# Fitting a nanobody to a DUF4248 protein

The target is a DUF4248 domain-containing protein from Bacteroidales: MYTNVHSANNYQANLSNRSYGFKELAVLYFPNIAPASASIRLKQWIKDDVELLGSLEETNYHLSNRILTPKQRDLITTTFGSPF

The starting binder is a 119-residue nanobody: QVQLQESGGGLVQAGGSLRLSCAASGISIKHALLAWYRQTPGKQRERIAIIPPKGKTDYVDSVKGRFTISRDDAKNTMYLQMNSLIPEDTAVYYCNLRIEIGGIALEFWGRGTQVTVSS

Predicted complex (target, then binder):
């Protein structure tokens, strides 16, 4: 009996080492709410993680930024896991 | 081989509580985004709670304040504590694991456990 490991939900996508829109990433984490609400929620997750926020700030990130560099995306997804 | 196995489902009276477990084998949950979904017949699966490797949990409004997702990385297990159950919570509950390994995003599902809440 299979547990769907082989054929169903084994999602394979190459992650792009590219800039991401902040809202683009937030919608992946919170797909069932409006994109603006998803952005607010992801910002709150970041704000509540002092270590992550500090690491992001070292890359010249600000919470008002609309675009994430690949490094900034990686910091977020390493902290909160893959939304992909 | 990766497997996710839910347990703890069953029949419970309205107002009651259940605790669901999702045990993972063949993969560590330590760096994974974990979630509980539920599905009633004829409807799409709904994600009701998520717990990142680090940081805050998040819930859909319909379960907020009643359900608590948690993880025990040492036991490689995720939990859902379900309190104040109502008949509308009747569904098959699925655990979900998403992880990035070597630049590849992977998603795994459990087989589901039935929860039935009688009035």
């Amino acid at each position: 009996m299979y547990t769907n490991v082989h054929s169903a939900n084994n999602y394979q996508a190459n992650l792009s080492n590219r800039s991401y829109g902040f809202k683009e990433l937030a919608v992946l984490y919170f797909p069932n709410i409006a994109p603006a609400s998803a952005s607010i929620r992801l910002k709150q997750w970041i704000k509540d993680d002092v270590e992550l926020l500090g690491s992001l700030e070292e890359t010249n990130y600000h919470l008002s930024n609309r675009i994430l560099t690949p490094k900034q995306r990686d910091l977020i997804t390493t902290t909160f896991g893959s939304p992909f | 081989q990766v497997q996710l196995q839910e347990s703890g489902g069953g029949l419970v009276q309205a107002g009651g509580s259940l605790r669901l477990s999702c045990a993972a084998s063949g993969i560590s949950i330590k760096h994974a985004l974990l979630a509980w979904y539920r599905q009633t017949p004829g409807k799409q699966r709904e994600r009701i709670a998520i717990i990142p490797p680090k940081g805050k949990t998040d819930y859909v409004d319909s379960v907020k304040g009643r359900f608590t997702i948690s993880r025990d990385d040492a036991k490689n297990t995720m939990y859902l504590q379900m309190n104040s159950l109502i008949p509308e919570d009747t569904a098959v509950y699925y655990c979900n694991l998403r992880i990035e390994i070597g630049g590849i995003a992977l998603e795994f599902w459990g087989r589901g456990t039935q929860v039935t809440v009688s009035s």

The site combines helical residues of the target, including Y29, R41, W45 and F80, with its N-terminal loop and its C-terminal tail, G81 to F84. The nanobody's CDR2 loop covers target F30, W45 and F80, with salt bridges nearby. CDR1 touches target Y29 and G81, while CDR3 reaches both terminal segments. Numbering runs sequentially along each chain and follows no antibody scheme.

All structures and changes in binding are computational predictions, unconfirmed by measurement. Each mutant is made from, and compared with, the best design so far, called the parent.

## 1. L33→T + P53→G

The first mutant modeled is L33→T + P53→G, and it appears to impair binding severely. In the parent, L33 of CDR1 rests against target Y29 and G81, and P53 of CDR2 against target F80 and G81. The mutant cannot be placed reliably. Threonine offers less nonpolar surface and glycine loosens the backbone, so either edit could undermine this patch.

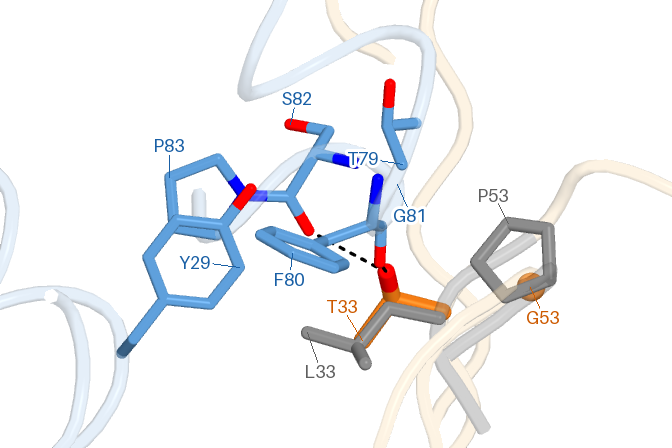
L33→T + P53→G near target Y29, F80 and G81, with old side chains gray, new ones orange and target residues blue. The close-ups each come from a single predicted structure, whose polar contacts are dashed; the text follows the consensus of the predictions, so the two can differ.

## 2. E100→F + L106→F

The computed reading of E100→F + L106→F, both in CDR3, is a probable gain in affinity. Binder position 100 gives up its salt bridge to target R73, keeps L15, and now also meets T77, S82 and F84. Binder L106 only grazes target Y11 and Q12, whereas F106 lies against N10.

The pose shifts, and binder K56 gains contact with target W45. Broader packing plausibly outweighs the lost charge pair, although the two contributions cannot be separated. This mutant becomes the parent.

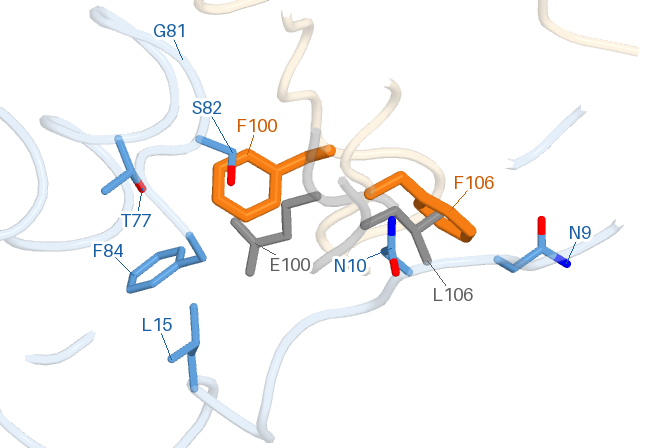
E100→F + L106→F with target N10, L15, T77, S82 and F84.

## 3. K56→P + R98→K

K56→P + R98→K enters as a predicted improvement on the parent. In CDR2, proline keeps the packing against target W45 but loses a backbone hydrogen bond to it. In CDR3, lysine preserves arginine's hydrogen bond to the target P83 backbone and extends its packing from S82 to P83 and F84.

Proline may steady its loop, and the slimmer lysine may fit the tail more closely. Both edits are carried forward.

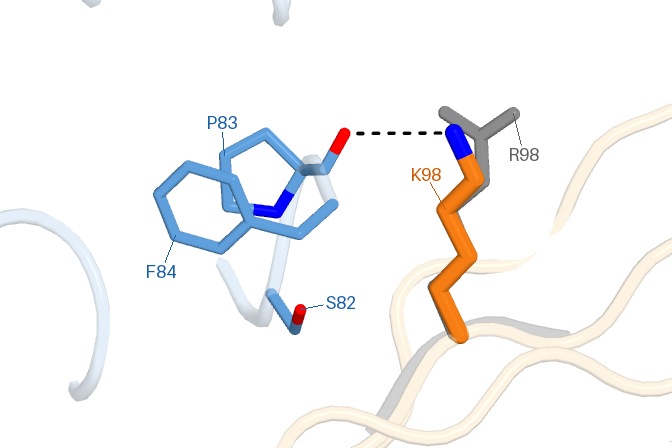
R98→K beside target S82, P83 and F84.

## 4. K98→V + F100→W

The K98→V + F100→W mutant is predicted to bind far less strongly. Both CDR3 positions hold the target's tail in the parent, and no dependable arrangement emerges once they change. Valine lacks lysine's reach and its side-chain hydrogen-bond donor, while tryptophan may be too large for the space by target T77, S82 and F84. The parent stands.

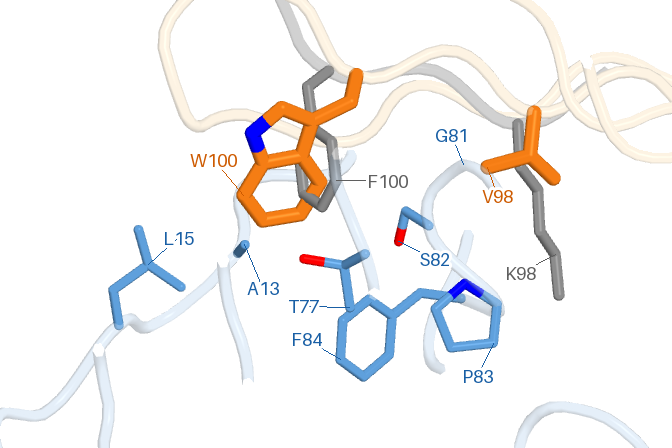
K98→V + F100→W among target T77, S82, P83 and F84.

## 5. L33→W + I99→S

With L33→W + I99→S, modeled affinity seems much lower than the parent's. Binder L33 sits against target Y29, G81 and S82, whereas I99 in CDR3 only brushes S82. The mutant's placement is uncertain. Tryptophan could crowd the leucine site, or serine could remove internal support from CDR3. Neither is kept.

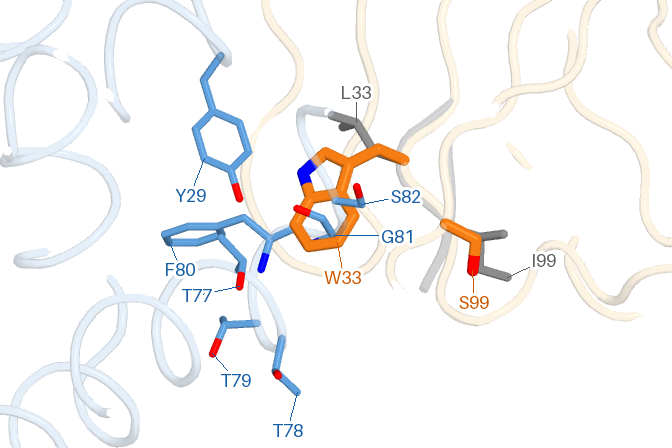
L33→W + I99→S overlaid on the parent's pose, near target Y29, G81 and S82.

## 6. L33→I + F100→Y

In silico, L33→I + F100→Y should lower affinity sharply. Both edits look conservative, yet no credible complex results. Isoleucine moves a branch closer to the backbone, perhaps spoiling the fit against target Y29 and G81. Tyrosine adds a hydroxyl that needs room and a partner near target T77 and F84. Either could be responsible.

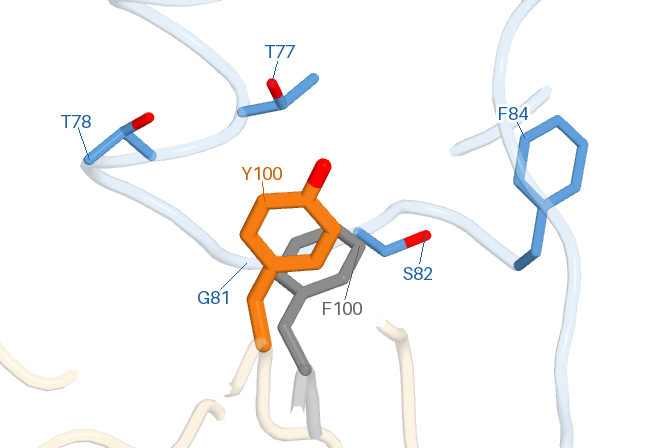
F100→Y beside target T77, S82 and F84.

## 7. P53→D + F100→V

Modeled next is P53→D + F100→V, which appears to weaken binding greatly. The parent's proline lies on target F80 and G81, and its phenylalanine spans T77, S82 and F84. With no trustworthy pose for the mutant, the explanation is an inference: aspartate brings charge to a nonpolar contact, and valine may be too short to replace the ring.

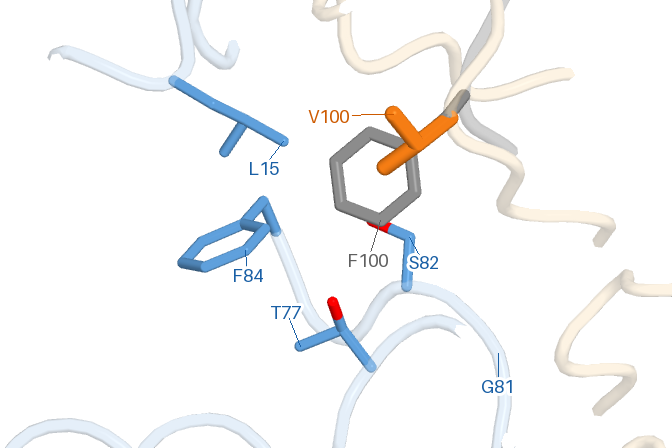
F100→V with target L15, T77, S82 and F84.

## 8. D58→G + E107→L

For D58→G + E107→L, the prediction reads as a heavy loss in affinity. Binder D58 in CDR2 touches target F30 and forms a salt bridge with R41, which glycine cannot do. Binder E107 in CDR3 pairs with target N9 through a backbone hydrogen bond that leucine could in principle retain. This casts suspicion on losing D58, but the mutant's geometry is unresolved and neither edit is tested alone.

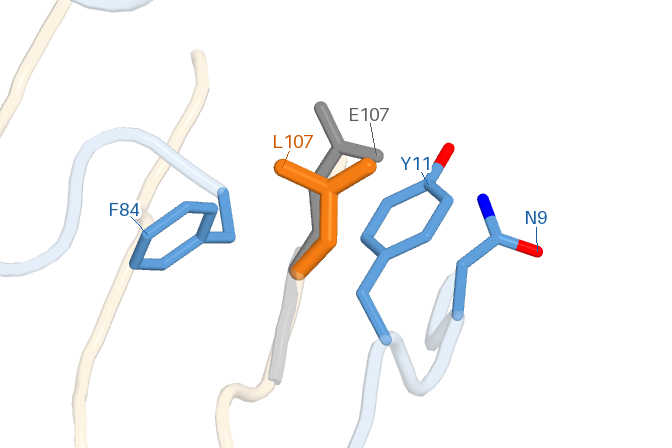
E107→L overlaid on the parent's pose, near target N9, Y11 and F84.

## 9. L33→I + P56→L

L33→I + P56→L registers as a large predicted regression from the parent. The edits alter the binder's contacts with target Y29 and G81 in CDR1 and with W45 in CDR2, and no convincing binding mode remains. Another loss involving I33 suggests that leucine's shape matters, although releasing the proline constraint could also explain this one.

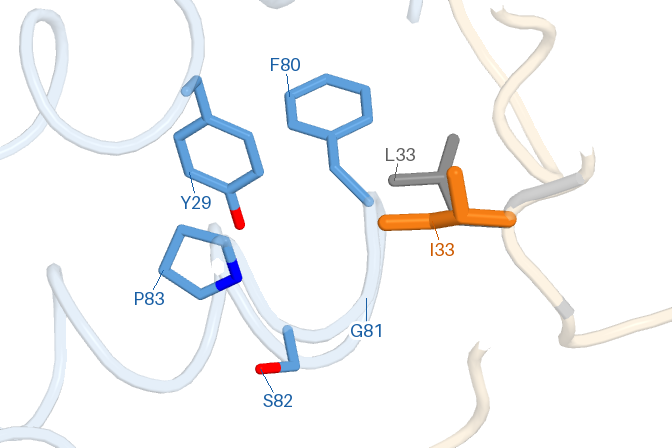
L33→I beside target Y29, G81 and S82.

## 10. F100→L + E107→D

The F100→L + E107→D mutant is expected to bind about as strongly as the parent. Binder L100 retains target S82 and F84 and exchanges T77 for L15. The backbone hydrogen bond at binder position 107 moves from target N9 to Y11.

As the pose shifts, binder G103 gains a backbone hydrogen bond with target L15, but binder I50 leaves target W45 and binder K98 loses its bond to target P83. Gains and losses apparently cancel, and the parent is retained.

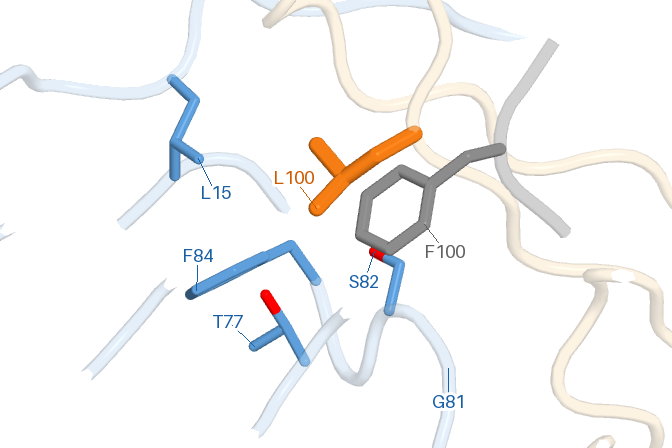
F100→L among target L15, T77, S82 and F84.

## 11. P53→T + P56→L

The computed affinity of P53→T + P56→L is seemingly far below the parent's. Binder T53 still packs against target F80 and adds hydrogen bonds to the T79 and F80 backbones, but no longer covers G81. Binder L56 keeps target W45, while binder I50 loses it.

New hydrogen bonds therefore need not improve a design. Removing both prolines may make CDR2 more flexible and costlier to order on binding.

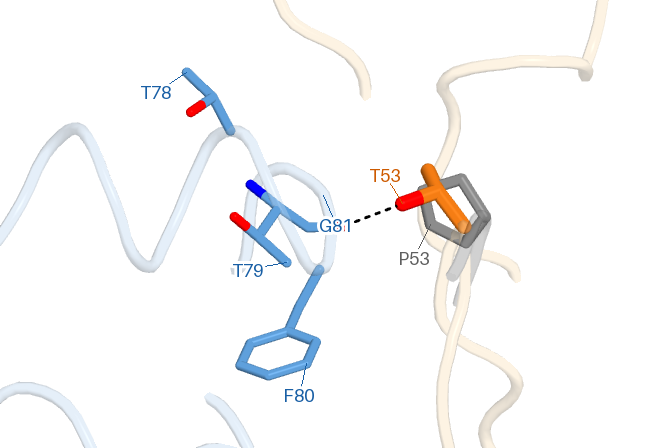
P53→T beside target T79, F80 and G81.

## 12. F100→Y + A105→F

By calculation, F100→Y + A105→F should reduce affinity substantially. In a shifted pose, binder Y100 hydrogen-bonds to target D74 and keeps T77, but leaves S82 and F84. Binder F105, also in CDR3, now covers those residues and target L15, giving up alanine's packing and backbone hydrogen bond with Y11.

Binder I50 gains target F30, and binder K64 escapes the like charge of target R41. These apparent benefits may be too small to pay for rearranging CDR3.

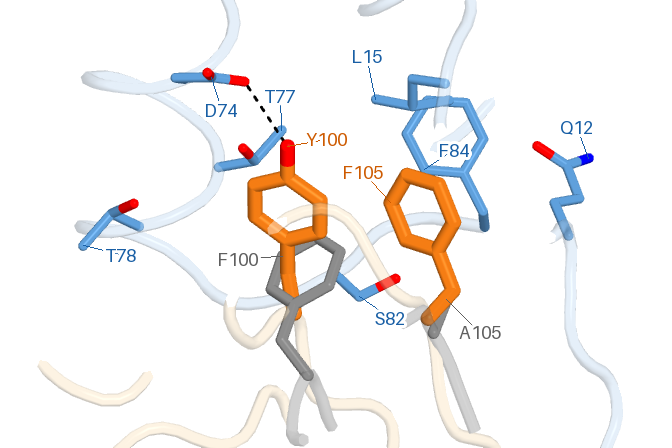
F100→Y + A105→F with target L15, D74, T77, S82 and F84.

## 13. Y59→I + F108→P

Here the model carries Y59→I + F108→P, and binding appears badly impaired. Binder Y59 in CDR2 only skims target R41, and F108 in CDR3 has no persistent target contact, nor does either replacement. The contacts do not explain the loss. One or both aromatic residues may support the nanobody's own structure.

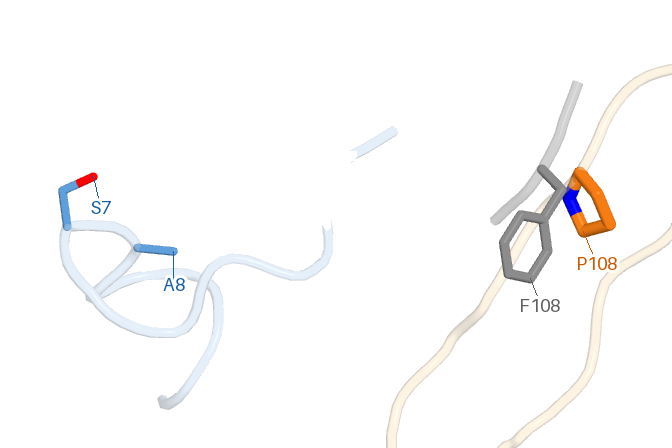
F108→P with target S7 and A8.

## 14. P52→E + F100→N

The modeled verdict on P52→E + F100→N is a probable steep fall in affinity. Binder P52 in CDR2 nestles against target W45 and F80, while binder F100 meets target T77, S82 and F84. The mutant finds no well-defined position, plausibly because charged or polar groups must shed water to occupy these largely nonpolar sites. The parent is unchanged.

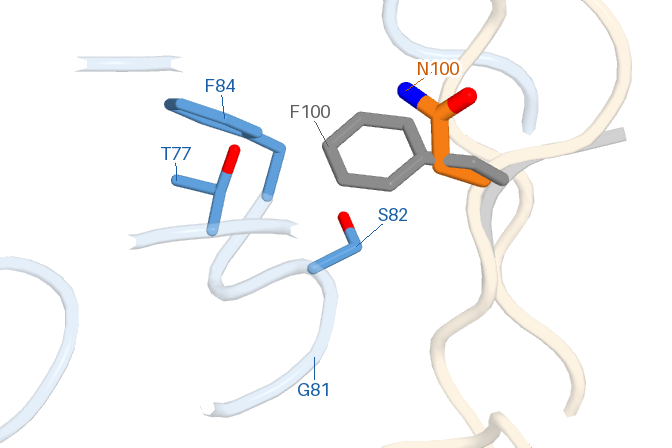
F100→N overlaid on the parent's pose, near target T77, S82 and F84.

## 15. K54→R + F106→M

K54→R + F106→M counts as a predicted improvement on the parent. In CDR2, arginine keeps lysine's salt bridges to target D49 and E51 and its contact with T79. In CDR3, methionine lies against target H6 and Y11, where phenylalanine meets N10.

Arginine's broad charged group may span the acids better, and flexible methionine may suit the N-terminal loop. The credit belongs to the pair, and both are kept.

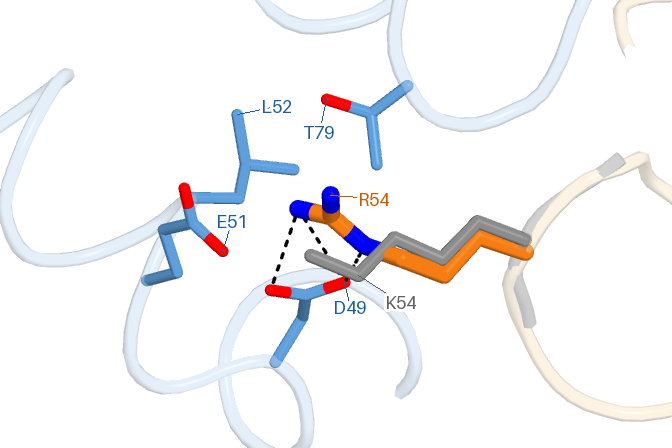
K54→R beside target D49, E51 and T79.

## 16. P52→E + F108→S

As modeled, the P52→E + F108→S mutant probably binds much less strongly. Glutamate again replaces the binder proline facing target W45 and F80, and again no reliable complex forms. Burying charge is a plausible cause. However, binder F108, despite lacking steady target contact, also changes in mutant 13 and may contribute. Neither edit is adopted.

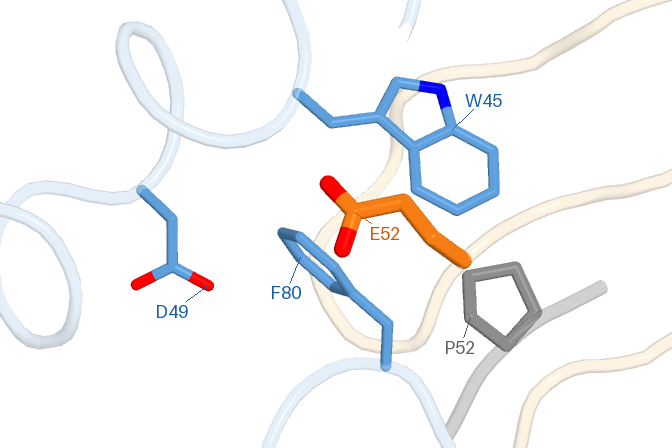
P52→E near target W45, D49 and F80.

## The resulting design

Mutant 15 is the best overall, with far better predicted binding than the start and a confidently modeled interface. It carries K54→R + K56→P + R98→K + E100→F + L106→M.

Final sequence: QVQLQESGGGLVQAGGSLRLSCAASGISIKHALLAWYRQTPGKQRERIAIIPPRGPTDYVDSVKGRFTISRDDAKNTMYLQMNSLIPEDTAVYYCNLKIFIGGIAMEFWGRGTQVTVSS

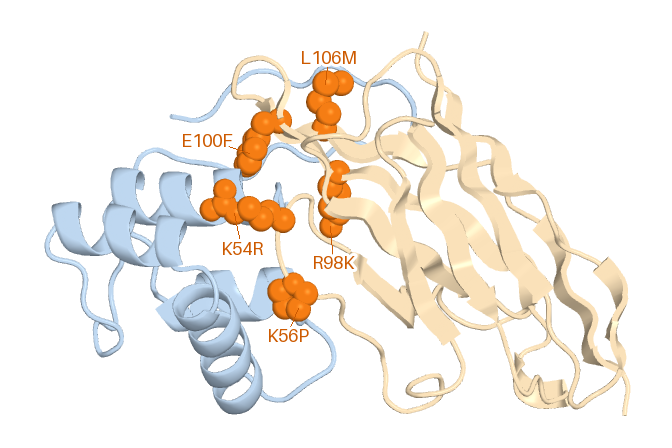
The final complex, with the target pale blue, the binder pale orange and side chains that differ from the start as orange spheres.

## What the target wants from a binder

The predictions favor closely fitted nonpolar side chains: binder L33 against target Y29 and G81, and prolines at binder positions 52, 53 and 56 over target W45 and F80. The target's tail is best served by binder K98, hydrogen-bonded to its backbone, and by a hydrophobic residue at 100. Phenylalanine suits that position, and leucine is comparable in the company of D107.

Around this core, the favored binder pairs R54 with target D49 and E51, and D58 with target R41. Its framework R47, never edited, hydrogen-bonds to the target Y29 backbone, while its small A105 and flexible M106 follow the N-terminal loop at target Y11.

Because edits always come in pairs, individual preferences remain inferences. With that limit, the predictions argue against reshaping binder L33, replacing the CDR2 prolines, removing D58, shortening K98 or enlarging A105. They also disfavor polar, short or oversized residues at binder position 100, and treating Y59 and F108 as expendable merely because they have little contact with the target.